# Substitutions in a minibinder against a bacterial nucleotidyl transferase domain protein

The target was a bacterial polymerase nucleotidyl transferase domain-containing protein, or possibly one domain of it.

Target sequence: MIPPFDSDGHLPPGLHLSDWIEFHERFCIFTHSDCRLQLCHQIERMIEEARASNIVERLIFGGSFVTSKSEPNDFDCVIVLSPGIDYERLQPFQRWVADTREASRRYRGDVFVARANQETLSIYLDFFARNRDGKQVGLIEVTI

Starting 81-residue minibinder: MKKEKLLKIGEEFASGDEVIYSAFKKAFEEYEEEKLSGEEFIDNFVELFKEAMESGELPNNSQYKTLVKVIPKALRLVLEQ

Predicted structure:
Amino acid sequence: MIPPFDSDGHLPPGLHLSDWIEFHERFCIFTHSDCRLQLCHQIERMIEEARASNIVERLIFGGSFVTSKSEPNDFDCVIVLSPGIDYERLQPFQRWVADTREASRRYRGDVFVARANQETLSIYLDFFARNRDGKQVGLIEVTI
Amino acid sequence: MKKEKLLKIGEEFASGDEVIYSAFKKAFEEYEEEKLSGEEFIDNFVELFKEAMESGELPNNSQYKTLVKVIPKALRLVLEQ
């Protein structure tokens, strides 16, 4: 469940679990923002293709997209891959979500790929859990 | 042990990007062969990464500007253990 924004328009610190319907209602439906609708079309496509890939374990969103900002420039997402993947045998549709360059180009967002390694994921989450001013802010995990 | 952790970090953060991995490996090999400090290693990697963004071998965008901040942080945490 996604908590209310604080007085600065940020999520309270922590990793908040959400489904797509709740995420869409909260971040995609803004009265004054067609850009959020376009970004959400790309996010929905990414979520669908991540599910179809069978190699994605978690999807975690941060940055200005998961704030009250009406016109974020893009979205930020960490794709967490399952353990035990043979990266040399990936199919093309799996590479869409496993390759940092391909994912960002395809979905037109800042997409970072964390292989199933606690250190890699922790570093990304710690980075996104602080805004430009150093304030601790919340992240959203969208269920797959 | 520390060497293995650094190599693992470099491979995992590159996430299949051969140019990132090449910059990492070059900096790492110099670090090992020349007995550089951890900070010299990180500075050399960052320089190679930035040169690749300026030359067009890597995208020069918000994503890669984030990567050039995140990867050194991960390396520094390992080196400070």
């Amino acid at each position: 469940m996604i908590p209310p924004f604080d007085s600065d328009g940020h999520l309270p610190p922590g990793l908040h679990l959400s489904d797509w319907i709740e995420f869409h209602e909260r971040f995609c439906i803004f009265t004054h923002s067609d850009c959020r609708l376009q970004l959400c079309h790309q996010i929905e496509r990414m979520i669908e293709e991540a599910r179809a890939s069978n190699i994605v374990e978690r999807l975690i969103f941060g940055g200005s997209f998961v704030t009250s900002k009406s016109e974020p420039n893009d979205f930020d997402c960490v794709i967490v891959l399952s353990p035990g993947i043979d990266y040399e045998r990936l199919q093309p549709f799996q590479r869409w979500v496993a390759d940092t360059r391909e994912a960002s180009r395809r979905y037109r967002g800042d997409v970072f790929v964390a292989r199933a390694n606690q250190e890699t994921l922790s570093i990304y989450l710690d980075f996104f859990a602080r805004n430009r001013d150093g304030k601790q802010v919340g992240l959203i995990e969208v269920t797959i | 042990m520390k060497k293995e952790k650094l190599l693992k970090i470099g491979e995992e953060f590159a996430s299949g990007d051969e140019v990132i991995y090449s910059a990492f490996k070059k900096a790492f090999e110099e670090y090992e062969e020349e007995k550089l400090s951890g900070e010299e290693f990180i500075d050399n990697f960052v320089e190679l990464f930035k040169e690749a963004m300026e030359s067009g071998e890597l995208p020069n965008n918000s994503q890669y500007k984030t990567l050039v901040k995140v990867i050194p942080k991960a390396l520094r945490l390992v080196l400070e253990q």

The site centred on a hydrophobic patch formed by target F112, on a strand, and I123, Y124 and F127, on a helix. Target T100, R101, S104 and D110 made one polar rim, and E119 and D126 lay along another. The binder covered this surface with helices 1 and 4 and nearby loops.

The structures and binding outcomes described here all came from computation, and none was measured. Each variant was made from, and compared with, the best design so far, called the parent sequence.

## Variant 1

F13->Y in helix 1 came with Q63->V and T66->S in helix 4. F13 had rested on target T120, I123 and Y124, and T66 on F112 and F127, while Q63 hydrogen-bonded to target S104 and the T100 and V111 backbone. The variant ranked worse. S66 kept its partners, but V63 lost those bonds, and Y13 left target I123 while bonding to the T120 backbone. Either loss could have mattered.

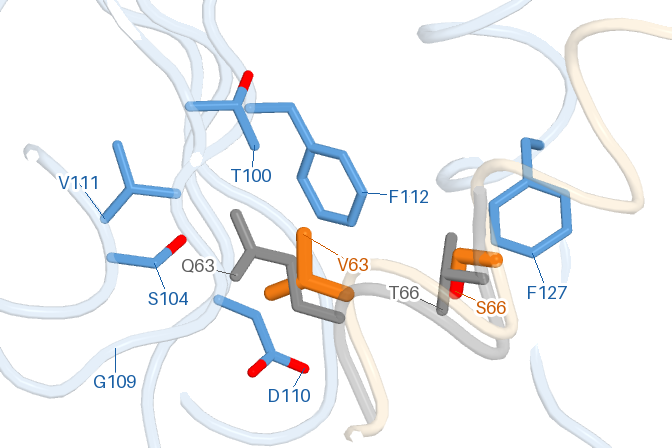
Q63->V and T66->S near target S104, D110, F112 and F127, with old side chains gray, new ones orange and target residues blue. Here and below, any dashes link polar atoms that lie close in one sampled model; the text goes by what most predictions agree on, which may be fewer bonds.

## Variant 2

K5->Q and E11->Q changed peripheral helix 1 residues, and L67->I changed a helix 4 leucine lying against target F112 and Y124. The modelled interface deteriorated. Q5 bonded to target E119, but I67 and F13 both lost target Y124, so poorer coverage of the patch was a plausible cause.

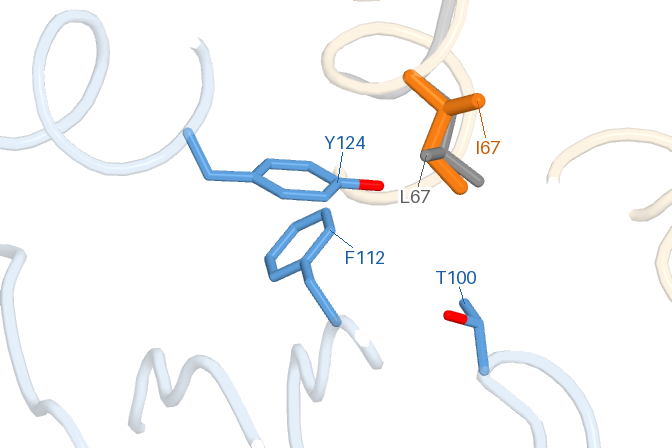
L67->I beside target T100, F112 and Y124.

## Variant 3

Helix 4 received Y64->F, L67->N and A74->I. Y64 had hydrogen-bonded to target R101, L67 had covered F112 and Y124, and A74 had touched I123. The result scored far below the parent sequence and could not be placed reliably on the target, leaving no contacts to interpret. A missing hydroxyl, a buried amide or extra bulk might each have hurt.

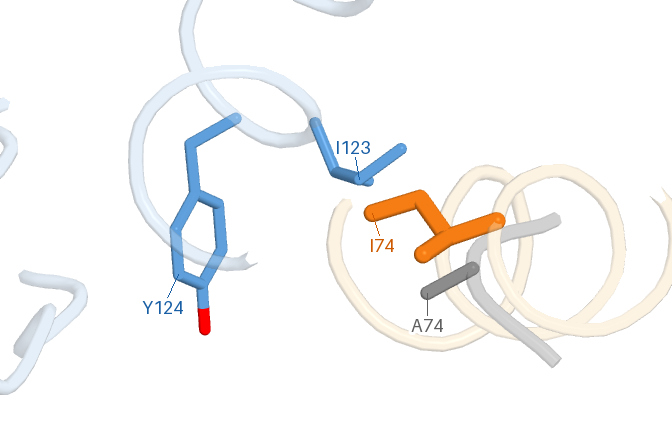
A74->I near target I123 and Y124, with the variant superimposed on the parent's pose.

## Variant 4

L67->D alone replaced the leucine against target F112 and Y124. It was predicted to be deleterious. D67 still touched target F112 and hydrogen-bonded to Y124, but that probably did not repay the cost of stripping water from a carboxylate between aromatic rings.

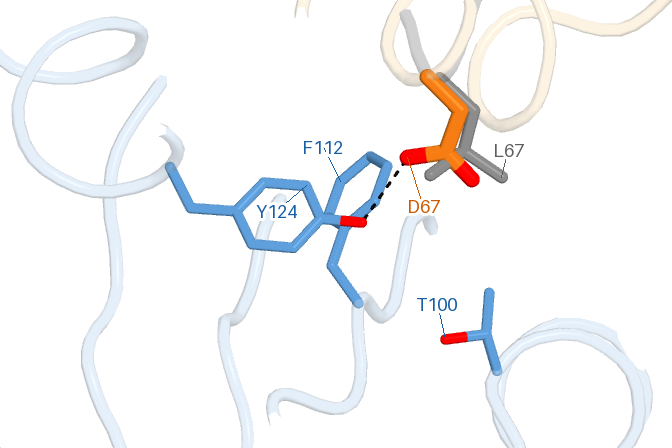
L67->D with target T100, F112 and Y124.

## Variant 5

K73->F replaced a helix 4 lysine that formed a salt bridge with target D126. The modelled interface improved, and this became the parent sequence. The ring lay across target I123, D126 and F127, suggesting that extending the hydrophobic contact was worth more than an ion pair competing with water.

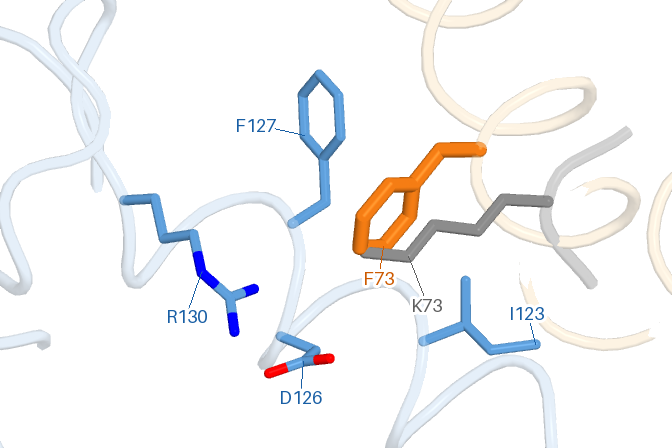
K73->F among target I123, D126, F127 and R130.

## Variant 6

Q63->N shortened the side chain bonded to the polar rim, while L67->V and V70->L reshaped the pair covering target F112, Y124 and F127. This combination ranked far worse. The binder shifted, N63 only grazed the rim, and V67 lost target Y124, although L70 reached all three aromatics. The helix apparently no longer seated as well.

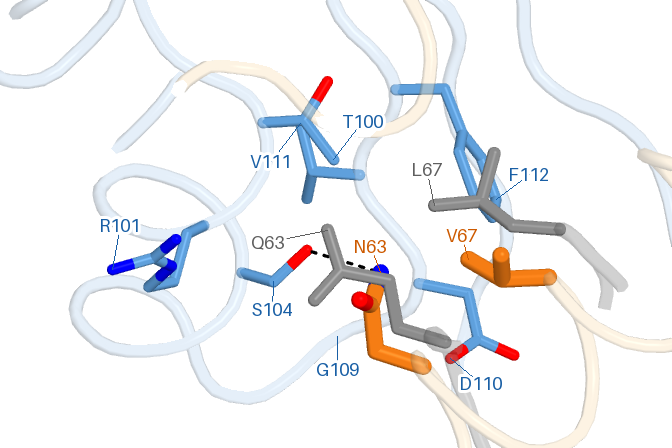
Q63->N and L67->V facing target T100, S104, D110 and F112.

## Variant 7

E12->G removed a helix 1 side chain resting on target Q118, and E57->D shortened a loop residue whose backbone bonded to target R101. The pair was predicted to diminish binding. Both contacts became marginal, and glycine may also have loosened the helix.

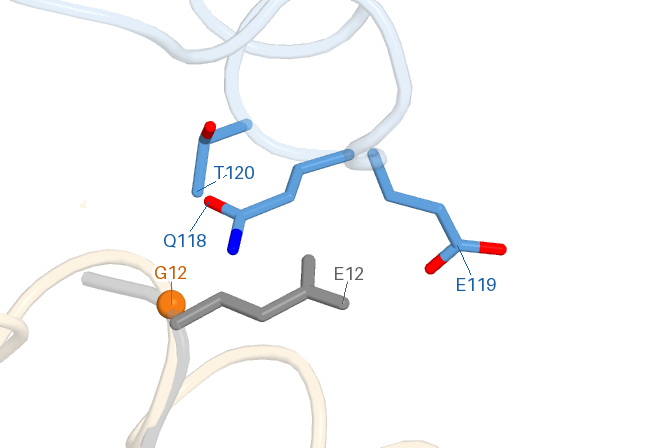
E12->G beside target Q118, E119 and T120.

## Variant 8

L58->N changed a loop leucine that only brushed target R101. It scored far below the parent sequence. N58 made no lasting contact, and binder S62, Q63 and Y64 lost interactions with target D74, D110 and R101, respectively. The leucine may have supported the loop that positions the start of helix 4.

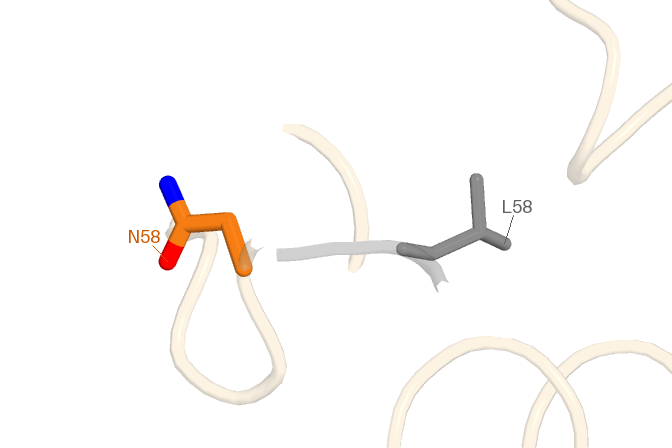
L58->N with the parent binder overlaid on the new pose and no target residue near enough to draw.

## Variant 9

Q63->M replaced the glutamine that hydrogen-bonded to the rim and lay against target D110 and F112. The substitution was predicted to be neutral and was not kept. M63 fitted against target T100, R101, S104 and F112 and retained its backbone bond to D110. Packing by a long, flexible side chain seemingly offset the lost amide bonds.

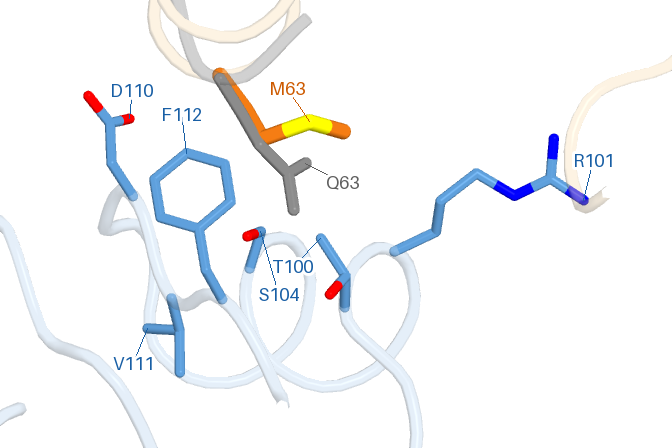
Q63->M surrounded by target T100, R101, S104, D110 and F112.

## Variant 10

K5->R and I9->L altered helix 1, where K5 by now formed a salt bridge with target E119 and I9 leaned on the same residue. The variant ranked better, and both substitutions were carried forward. R5 kept the bridge, while L9 also reached target I123. That added packing was a plausible reason, though neither substitution was tested alone.

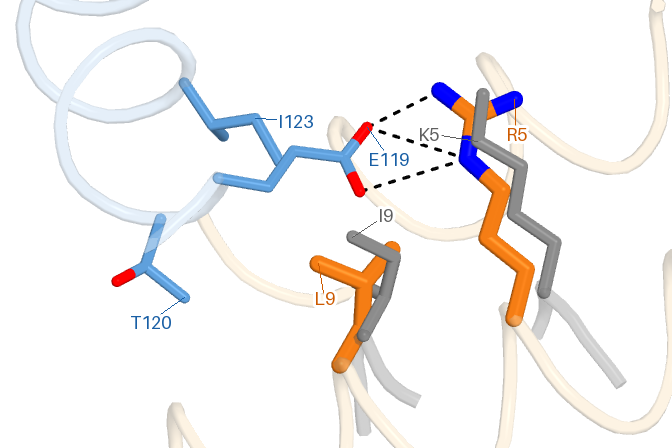
K5->R and I9->L opposite target E119, T120 and I123.

## Variant 11

S62->N and K69->Y both fell in helix 4, where S62 had bonded to target D74 and D110 and K69 had lain along F127. The modelled interface deteriorated. Y69 kept its partner, but N62 held only target D74, and Y64 lost its bond to target R101. A small hydroxyl may fit between the two carboxylates better than an amide.

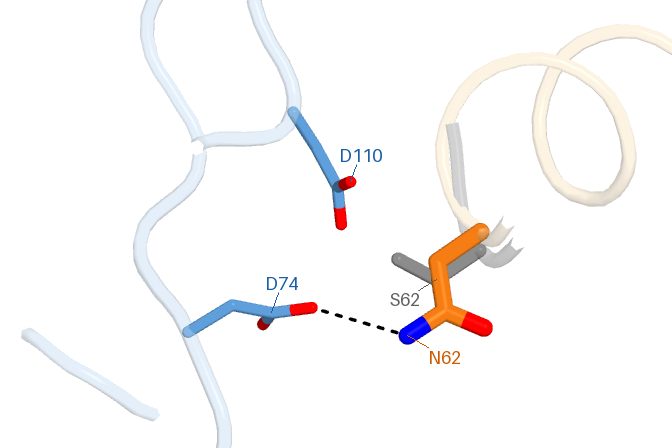
S62->N with target D74 and D110.

## Variant 12

A74->Q enlarged a helix 4 residue touching target I123. It ranked worse. Q74 maintained that contact, but binder L9 and F13 both lost theirs with I123. The longer side chain probably crowded helix 1 off the patch, despite new hydrogen bonds from binder E12.

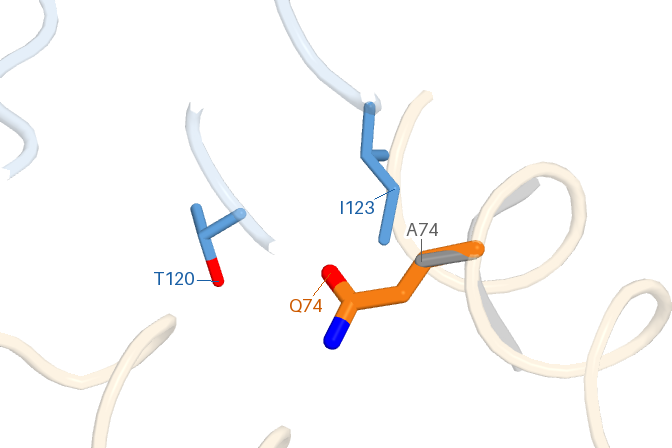
A74->Q next to target T120 and I123.

## Variant 13

R5->K and L9->I restored the starting residues opposite target E119 and I123, and F73->M replaced the ring spanning I123, D126 and F127. Together they were predicted to diminish binding sharply. K5 made no steady salt bridge, I9 scarcely reached target E119, and M73 kept only F127. Disturbing both earlier gains at once likely explained the size of the drop.

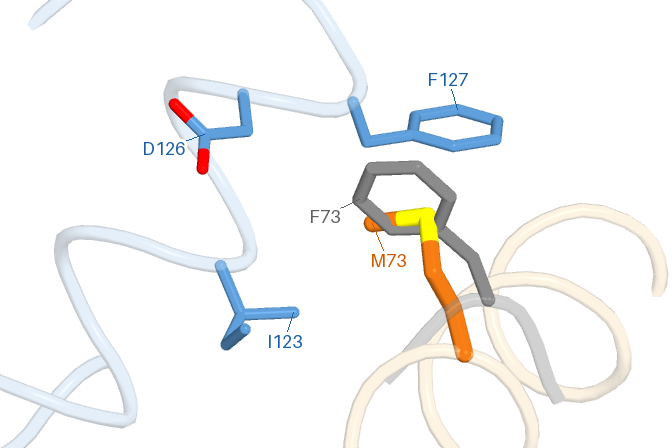
F73->M against target I123, D126 and F127.

## Variant 14

V70->L, this time alone, enlarged the residue on target Y124 and F127. The variant ranked far worse. L70 added target I123, but binder L67 lost Y124 and binder F73 lost I123. Extra bulk at the centre appeared to displace its neighbours, which could also have contributed in variant 6.

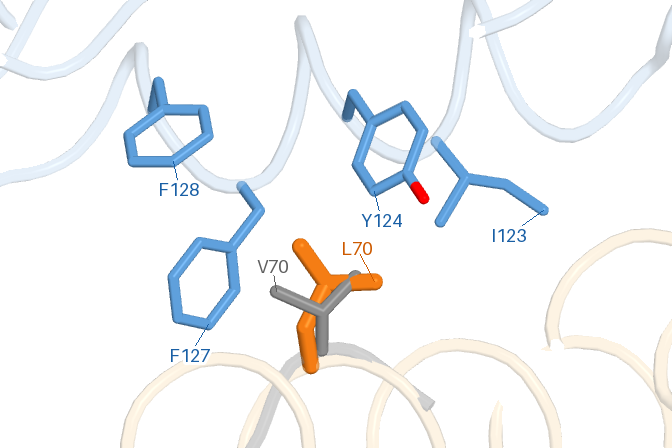
V70->L among target I123, Y124, F127 and F128.

## Variant 15

K2->L, K69->R and A74->G came together. K2, in helix 1, had no stable target contact, whereas K69 touched target F127 and A74 touched I123. The set was predicted to boost binding and entered the parent sequence. L2 stayed off the interface, G74 nearly let go of target I123, and R69 added packing with target R132 despite their like charges. Binder E12 gained bonds to the target E119 and T120 backbone, but it had also done so in variants 11 and 12. The contacts did not clearly explain the gain.

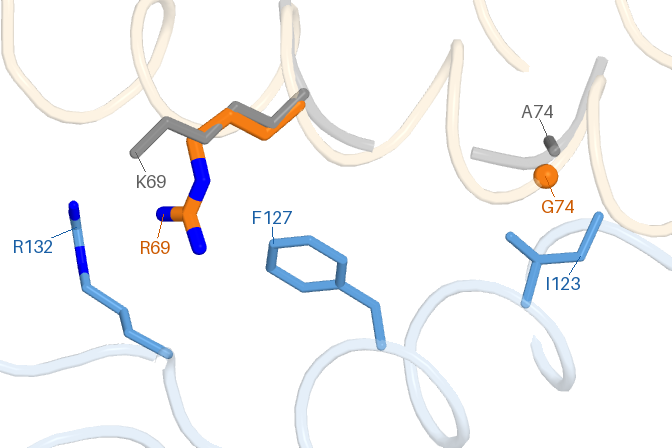
K69->R and A74->G near target I123, F127 and R132.

## Variant 16

S15->N in a loop and N44->L in helix 3 changed residues without persistent target contacts, while Q63->M again replaced the rim-bonded glutamine. The variant scored about level with the parent sequence, which was retained. N15 bonded to target Y87, T100 and the A98 backbone, L44 made no steady contact, and M63 packed along the rim. Binder Y64 lost target R101, so gains and losses may have cancelled.

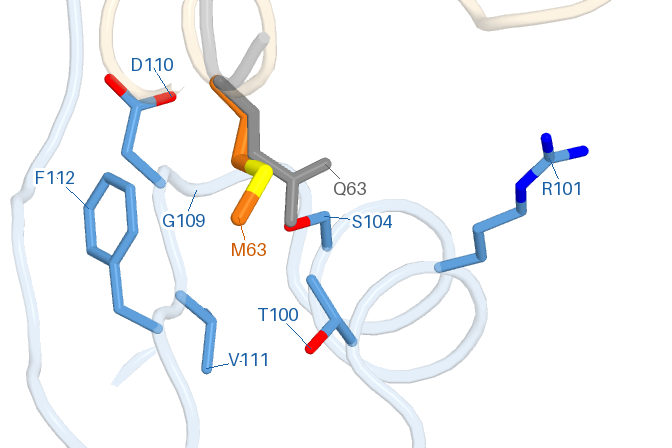
Q63->M near target T100, S104, D110 and F112.

## Variant 17

S15->N and Q63->M, at the same free loop position and rim-bonded glutamine, were joined by K35->G, in a loop off the interface. The predicted effect was neutral, and the parent sequence stood. N15 made the same bonds, G35 stayed clear, and Y64 again lost target R101, suggesting a similar trade.

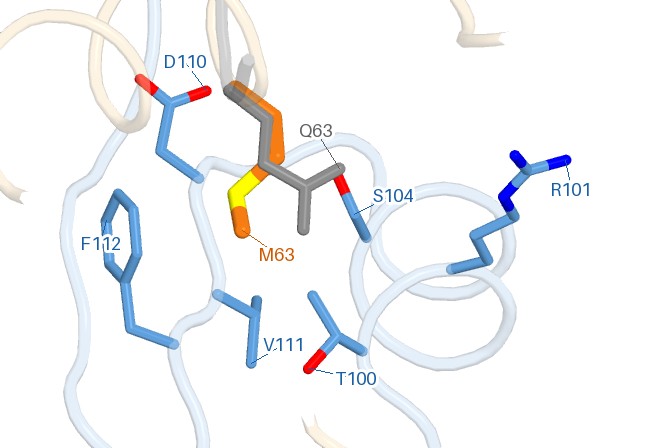
Q63->M alongside target S104, D110, V111 and F112.

## The final design and the target's preferences

Variant 15 was the best overall, carrying K2->L, K5->R, I9->L, K69->R, K73->F and A74->G. It ranked far better than the start, with a confidently predicted interface.

Final sequence: MLKERLLKLGEEFASGDEVIYSAFKKAFEEYEEEKLSGEEFIDNFVELFKEAMESGELPNNSQYKTLVRVIPFGLRLVLEQ

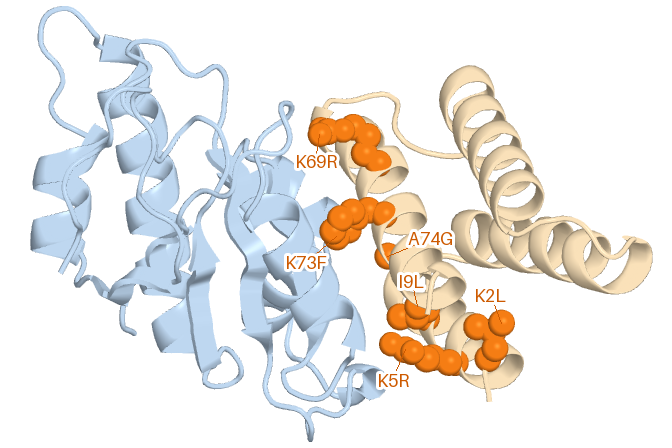
The final complex, with the target pale blue, the binder pale orange and side chains that differ from the start as orange spheres.

The predictions favored closely fitted hydrophobic cover over target F112, I123, Y124 and F127. On the binder, that meant leucine at 67, a compact valine at 70 and phenylalanine at 73, the only substitution shown to help by itself, supported by L9 and F13 from helix 1. Position 74 did best small, as alanine or glycine.

Around that core, the favored binders paired R5 with target E119, E12 with the Q118 to T120 stretch, S62 with D74 and D110, and D17 and Y64 with R101. Binder position 63 accepted a long side chain, either glutamine or methionine, and R69 lay along target F127 and R132.

The predictions argued against a charge at binder position 67, added bulk at 70 or 74, and a polar replacement for L58, even though it hardly met the target. Shorter residues at 12 and 63 also fared poorly, though only tried in combinations. New hydrogen bonds generally did not compensate for disturbed packing on the hydrophobic patch.